# Mutating a nanobody against the acyl carrier protein AcpK

The target was AcpK, a polyketide biosynthesis acyl carrier protein from Actinomycetes: MNEAEIFALIRAQLIEIVPEAADVEITLDHSMRDLGANSIDRMDVVITVQDELGIKVPNAELTRANDLRSLVELFSAHASAHA

The starting nanobody, numbered sequentially along its chain, was: EVKLVESGGGLVQPGGSLRLSCAASGGSSSDLLMGWYRQTPGKQRDLVADITRQGWSMYGDSVKGRFTISRDNTKNTVYLQMNSLKPEDTAVYYCARLDSESARRRRNEYDYWGQGTQVTVSS

This is the structural model for those sequences.
């Protein structure tokens, strides 16, 4: 799964958990906070996307990924290593 | 019943630092999220930072890189380290705690709020 596909997955899960995020054109430069998420919403999105990708990223790395670009890059790196 | 007690506010010069503490007493087993909000006159409370029991945190854009939220679960205490303070950081800072899924579903609602502590950044 390439980075564009990973971004689309994160976007879909974010909208499901935080419906207000659909009111904005979501970009890689947004943080989930910009889109209305609090930290527990972010935790839920990340856990769900990891399950969908079949990966497990160390929590320390996940807690430091604060915008969508860094999160996509992190997930892409782990999904590629798992392949 | 949870009670939140803030401390650490005060007057500081621009470029200075303060550390806020929020000690929670009572019903700690339900702790989903704790956070710091700030309010200036005529404005709504703005998120400064929040943190889950598991240590997941986020920051408001204006404080990112200068403020650090942390927690000590053994003391039921959340801290806000504020560095490189600016006059724009002058506000009343409120601690908040979310314990229930029903409050979470209502968005931007917290079960408990502290009384607030004044932070003033002025020469």
């Amino acid at each position: 799964m390439n980075e564009a596909e990973i971004f689309a997955l994160i976007r879909a899960q974010l909208i499901e958990i935080v419906p207000e995020a659909a009111d904005v054109e979501i970009t890689l430069d947004h943080s989930m906070r910009d889109l209305g998420a609090n930290s527990i919403d972010r935790m839920d999105v990340v856990i769900t996307v990891q399950d969908e990708l079949g990966i497990k990223v160390p929590n320390a790395e996940l807690t430091r990924a604060n915008d969508l670009r860094s999160l996509v890059e992190l997930f892409s790196a782990h999904a590629s290593a798992h392949a | 019943e949870v009670k939140l007690v803030e401390s650490g506010g005060g007057l500081v010069q621009p470029g200075g630092s303060l550390r806020l503490s929020c000690a929670a007493s009572g019903g700690s087993s339900s702790d989903l999220l704790m956070g710091w909000y700030r309010q200036t006159p005529g404005k709504q409370r703005d998120l400064v930072a929040d943190i889950t029991r598991q240590g997941w945190s986020m920051y408001g854009d204006s404080v990112k890189g200068r403020f650090t939220i942390s927690r000590d679960n053994t003391k039921n205490t959340v801290y806000l380290q504020m560095n490189s303070l600016k006059p724009e950081d002058t506000a009343v800072y409120y601690c908040a705690r979310l314990d229930s899924e029903s409050a979470r579903r209502r968005r931007n609602e917290y079960d408990y709020w502290g009384q607030g502590t004044q932070v003033t950044v002025s020469s």

All structures and binding outcomes described here were predicted by computation rather than measured.

## Round 1: Trp56→Phe + Glu101→Arg

Introduced into the binder, Trp56→Phe + Glu101→Arg severely compromised predicted affinity. In CDR2, Trp56 had lain against the target's Arg42, Met43, Val46, Leu62 and Thr63, while Glu101 in CDR3 had no lasting partner. The variant could not be placed reliably, leaving the loss unexplained. The starting design remained the template.

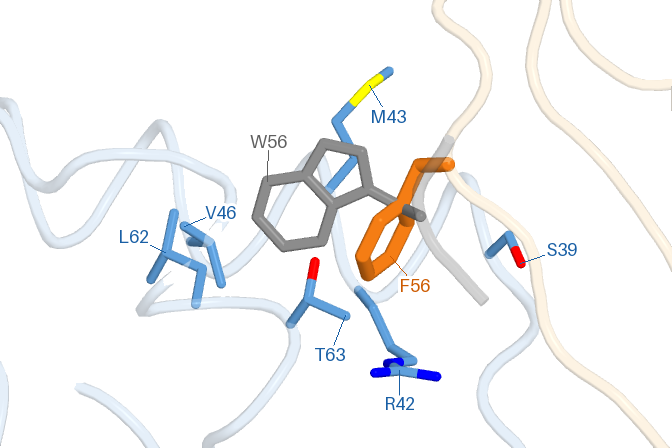
Trp56→Phe, with the old side chain gray, the new one orange, and target residues including Met43 and Val46 blue. In every panel, a dashed line is a polar contact in that particular model; the text counts only contacts that most of the models share.

## Round 2: Asp50→Leu + Arg107→Asn

Asp50→Leu + Arg107→Asn was a large loss for modelled binding. Asp50 in CDR2 had hydrogen-bonded to target Ser39, and Arg107 in CDR3 had formed salt bridges with target Glu20 and Asp41. No convincing complex emerged, plausibly because leucine's side chain cannot hydrogen-bond and asparagine lacks charge.

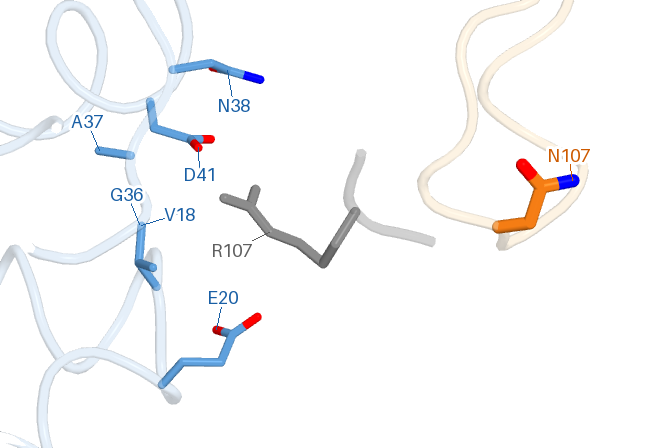
Arg107→Asn, laid onto the template's pose, near target Glu20, Gly36 and Asp41.

## Round 3: Leu32→Trp + Gly55→Ser + Trp56→Thr

With Leu32→Trp + Gly55→Ser + Trp56→Thr, binding was expected to be compromised. Thr56 touched target Ser39, Arg42 and Met43 but fell short of Val46, Leu62 and Thr63, suggesting it was too small for this largely nonpolar patch. Trp32 in CDR1 and Ser55 only grazed target Ile40 and Thr63, respectively.

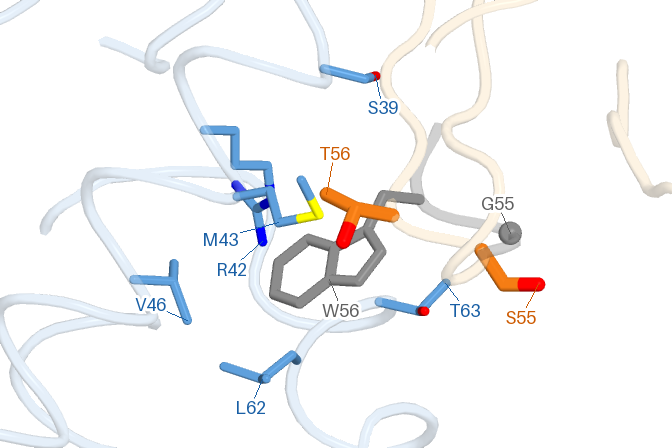
Trp56→Thr + Gly55→Ser beside target Arg42, Met43 and Thr63.

## Round 4: Gln54→Ile + Trp56→Phe

Within the binder, Gln54→Ile + Trp56→Phe increased predicted affinity, and the variant became the template. Ile54 kept glutamine's contact with target Met43 and added Asn59, while Phe56 covered the same patch as tryptophan. The binder's Arg53 also settled against Met43, although its Met58 lost some packing. Isoleucine probably suited the nonpolar methionine better, but neither mutation was tested alone.

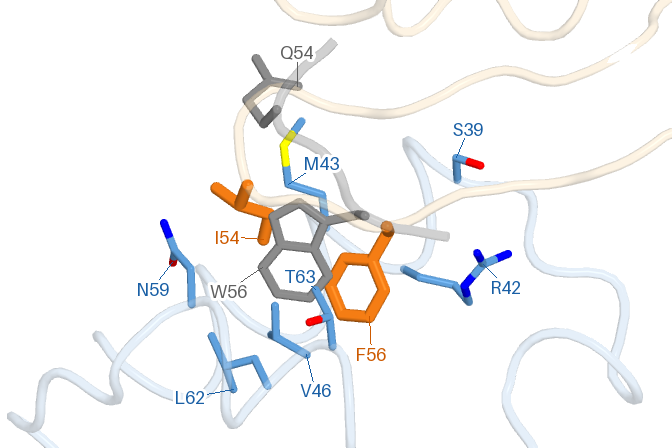
Trp56→Phe + Gln54→Ile beside target Met43, Val46 and Asn59.

## Round 5: Gly55→Ile + Phe56→Leu

The Gly55→Ile + Phe56→Leu variant was predicted to bind far worse. It had no dependable binding geometry. Leucine may have covered the ring's patch poorly, or isoleucine may have strained the loop where glycine had skimmed target Thr63.

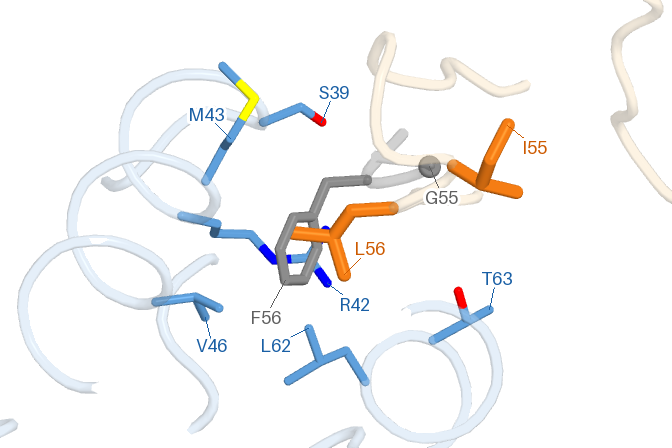
Phe56→Leu + Gly55→Ile beside target Val46, Leu62 and Thr63.

## Round 6: Arg53→Asp + Leu98→Val

Introducing Arg53→Asp + Leu98→Val gave a lower computed affinity. The short aspartate retained little of arginine's packing against target Met43, and Val98 in CDR3 lost leucine's faint contact with target Ile40. A salt bridge gained between binder Arg107 and target Glu20 apparently did not compensate.

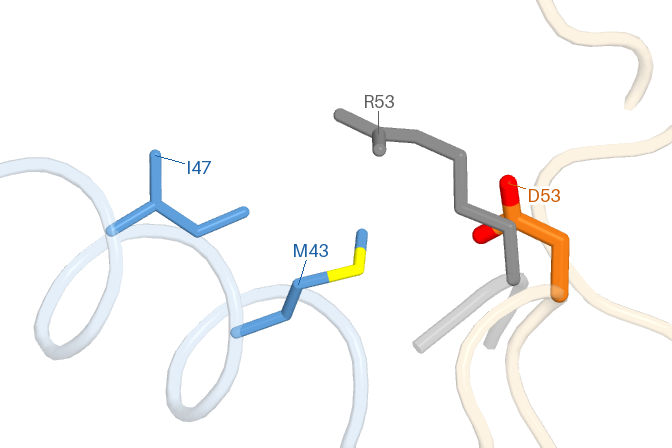
Arg53→Asp near target Met43 and Ile47.

## Round 7: Gly55→Leu + Arg104→Thr

Gly55→Leu + Arg104→Thr was a heavy loss for predicted binding. Leu55, like glycine, merely brushed target Thr63. In CDR3, Thr104 gave up arginine's salt bridge to target Asp44, and binder Arg53 left target Met43. The missing charge pair was a likely contributor.

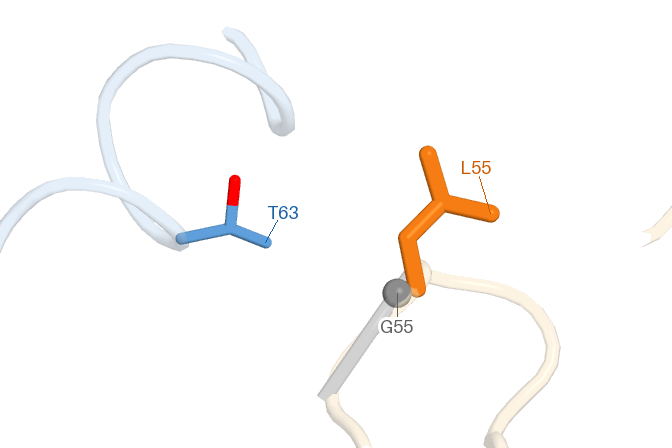
Gly55→Leu near target Thr63.

## Round 8: Leu33→Phe + Arg53→Gln

With Leu33→Phe + Arg53→Gln, binding was expected to suffer greatly. Phe33 in CDR1 still rested on target Ile40, whereas Gln53 scarcely reached target Met43. So modest a change in contacts did not explain the size of the drop.

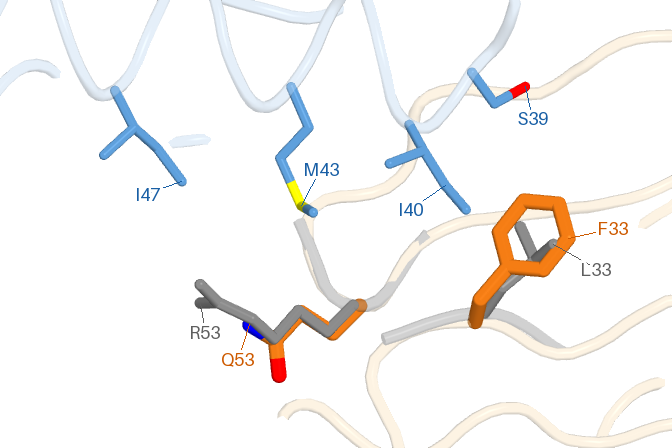
Leu33→Phe + Arg53→Gln beside target Ile40 and Met43.

## Round 9: Ile54→Ala + Phe56→Asp

The Ile54→Ala + Phe56→Asp change sharply decreased modelled affinity. No credible complex formed. Alanine trimmed the side chain that had met target Met43 and Asn59, and aspartate would presumably be costly to bury against target Val46 and Leu62.

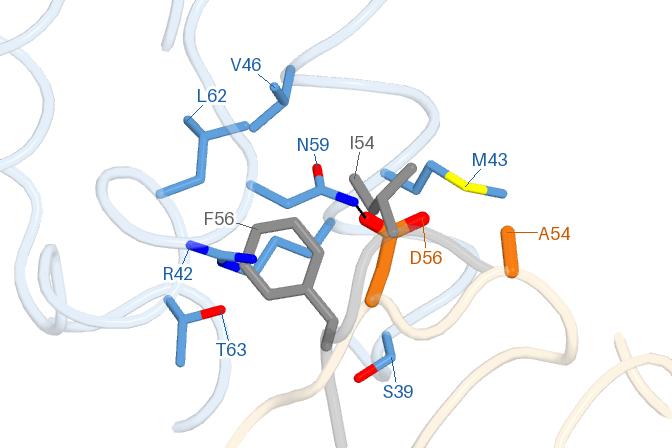
Phe56→Asp + Ile54→Ala beside target Met43, Val46 and Leu62.

## Round 10: Gly55→Asp + Ser57→Ile

The Gly55→Asp + Ser57→Ile variant bound far worse in the prediction. Ile57 kept serine's backbone hydrogen bond to target Arg42 but not that to Arg33, and Asp55 only grazed target Asn59. The binder shifted, and its Arg53, Ile54 and Phe56 each lost packing, perhaps because the loop's shape depended on glycine.

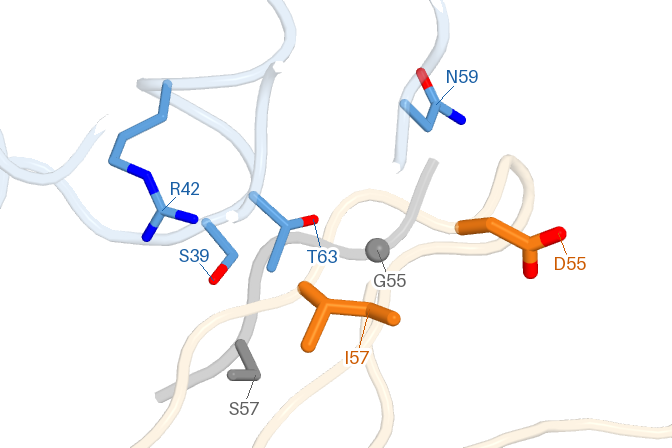
Ser57→Ile + Gly55→Asp near target Arg42, Asn59 and Thr63.

## Round 11: Leu33→Ile + Ile54→Leu

Placed in the template, Leu33→Ile + Ile54→Leu compromised predicted affinity. Ile33 stayed on target Ile40, and Leu54 added target Ile47 to its contacts, but binder Arg53 came away from target Met43. Since both mutations exchanged isomers, shape appeared to matter as well as hydrophobicity.

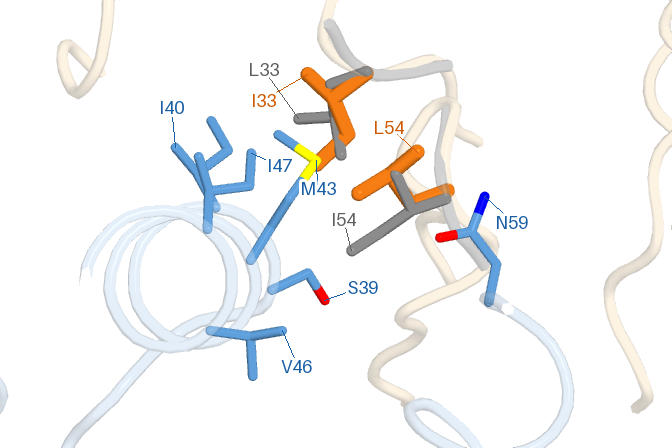
Ile54→Leu + Leu33→Ile beside target Ile40, Met43 and Ile47.

## Round 12: Thr52→Leu + Arg53→Lys

Thr52→Leu + Arg53→Lys was a major loss for computed binding. The binder's placement became uncertain. Thr52 had nestled against target Ser39, Ile40 and Met43, where leucine may have been too bulky. Lysine preserved the charge at position 53, though not necessarily the packing.

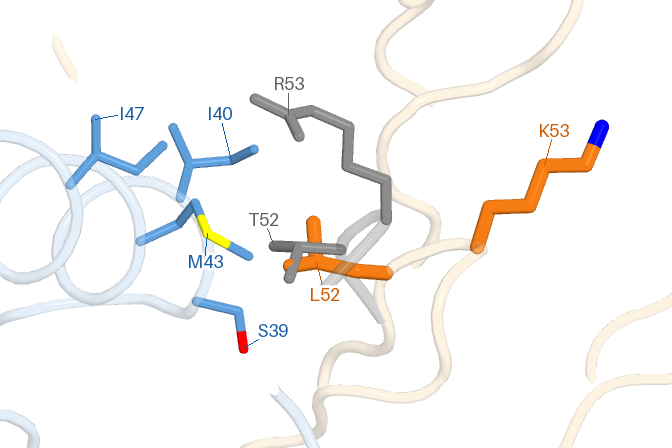
Thr52→Leu + Arg53→Lys beside target Ser39, Ile40 and Met43.

## Round 13: Asp50→Ser + Arg104→Asp + Arg106→Leu

With Asp50→Ser + Arg104→Asp + Arg106→Leu, binding was expected to be badly compromised. No reliable arrangement was found. Reversing the charge at 104 probably turned attraction to target Asp44 into repulsion, and shortening Asp50 endangered its hydrogen bond to target Ser39. Binder Arg106 had held no stable contact.

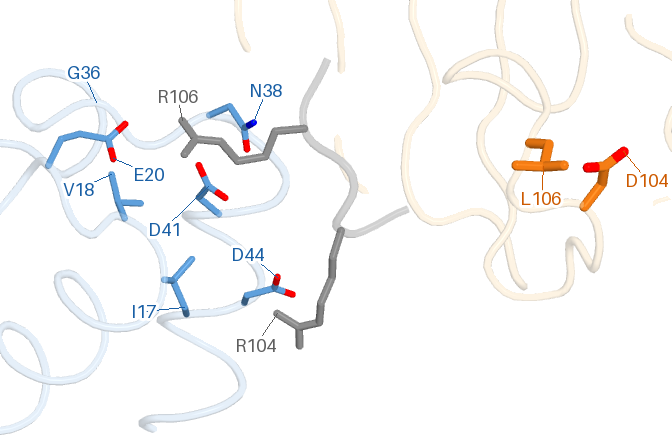
Arg106→Leu + Arg104→Asp, laid onto the template's pose, near target Glu20, Asp41 and Asp44.

## Round 14: Glu101→Arg + Asn108→Tyr

Within CDR3, Glu101→Arg + Asn108→Tyr increased predicted affinity, and both mutations entered the template. Neither original residue had engaged the target steadily. Arg101 now formed a salt bridge with target Asp44, while Tyr108 hydrogen-bonded to target Asn38 and leaned on Ile40; either could have supplied the gain. The template now contained both mutations from round 1, suggesting that their effect depended on the surrounding sequence.

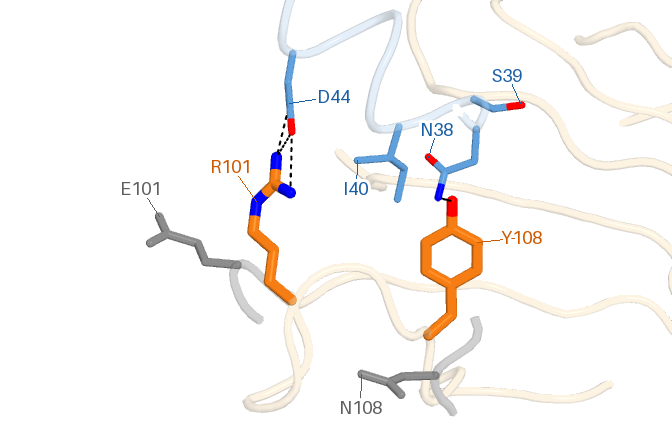
Asn108→Tyr + Glu101→Arg beside target Asn38, Ile40 and Asp44.

## Round 15: Arg53→Phe + Tyr108→Asp

The Arg53→Phe + Tyr108→Asp variant was predicted to bind worse. Phe53 maintained contact with target Met43, but Asp108 lost tyrosine's interactions, and binder Arg106 lost a salt bridge to target Glu20. A negative charge was probably unwelcome near this acidic surface.

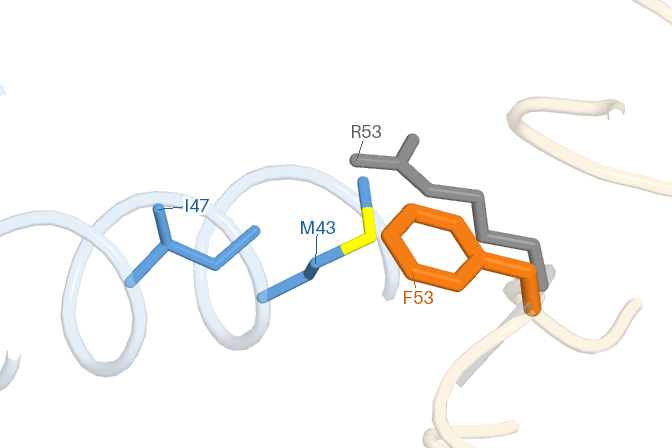
Arg53→Phe near target Met43 and Ile47.

## Round 16: Phe56→Leu + Ser57→Arg

Introducing Phe56→Leu + Ser57→Arg gave a much weaker modelled affinity. Arg57 preserved the backbone hydrogen bond to target Arg42, but Leu56 no longer reached target Ser39, Val46 or Leu62, again suggesting a need for the ring. Elsewhere, new bonds to target Arg33 came alongside lost ones to Asn38 and Ser39.

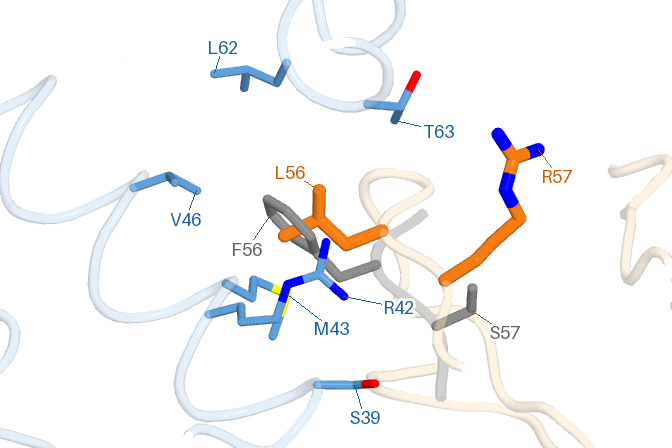
Phe56→Leu + Ser57→Arg beside target Arg42, Val46 and Leu62.

## Round 17: Phe56→Asn + Met58→Ser

Phe56→Asn + Met58→Ser was a large loss for predicted binding. The variant found no well-defined position. Small polar side chains probably could not replace the ring's broad packing or methionine's contact with target Asn38.

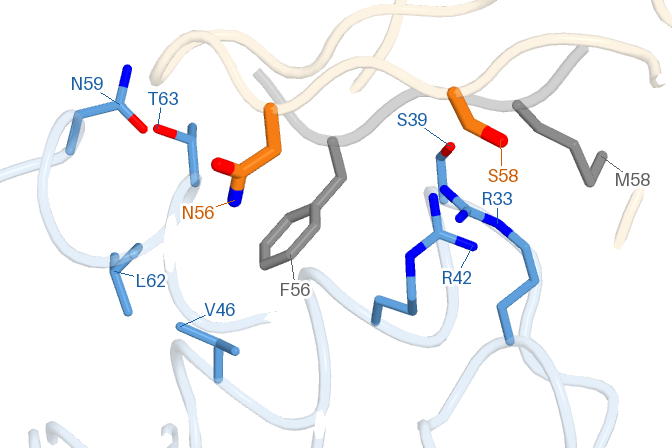
Phe56→Asn + Met58→Ser near target Ser39, Arg42 and Val46.

## Round 18: Ser57→Thr + Met58→Asp + Ala103→Val

With Ser57→Thr + Met58→Asp + Ala103→Val, binding was expected to improve, and all were kept. Asp58 remained in touch with target Asn38 and Ser39 and added salt bridges to Arg33 and Arg42, which methionine could not offer. Thr57 gained a backbone hydrogen bond to target Arg33. Val103, like alanine, made no lasting contact, and binder Tyr108 lost its hydrogen bond. Charge pairing was a plausible cause of the gain, though no variant isolated it.

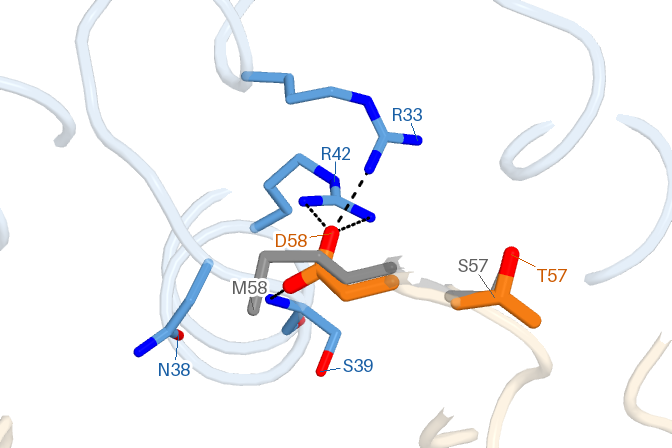
Met58→Asp + Ser57→Thr beside target Arg33, Asn38, Ser39 and Arg42.

## What AcpK asks of a binder

The best design came from round 18 and was predicted to bind far better than the starting nanobody: EVKLVESGGGLVQPGGSLRLSCAASGGSSSDLLMGWYRQTPGKQRDLVADITRIGFTDYGDSVKGRFTISRDNTKNTVYLQMNSLKPEDTAVYYCARLDSRSVRRRRYEYDYWGQGTQVTVSS

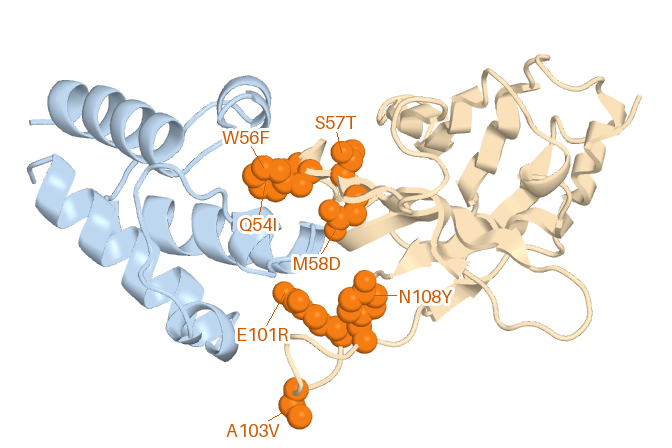
The final complex, with the target pale blue, the binder pale orange and side chains differing from the start as orange spheres.

The predictions favored a nonpolar center flanked by complementary charges. In CDR2, this meant an aromatic ring at 56 over target Met43, Val46 and Leu62, with the binder's compact Thr52, long Arg53 and branched Ile54 gathered around that methionine. Binder Leu33 and Tyr108 covered target Ile40. On one flank, binder Asp58 paired with target Arg33 and Arg42, and binder Asp50 hydrogen-bonded to target Ser39. On the other, CDR3 arginines met the target's acids: 101 at Asp44, and 106 at Glu20 and Asp41.

The predictions disfavored nonaromatic residues at binder position 56, replacements for Asp50, Arg53 or Gly55, extra bulk at 52, and acids at 104 or 108. Because mutations always came in combination, each of these preferences remained an inference.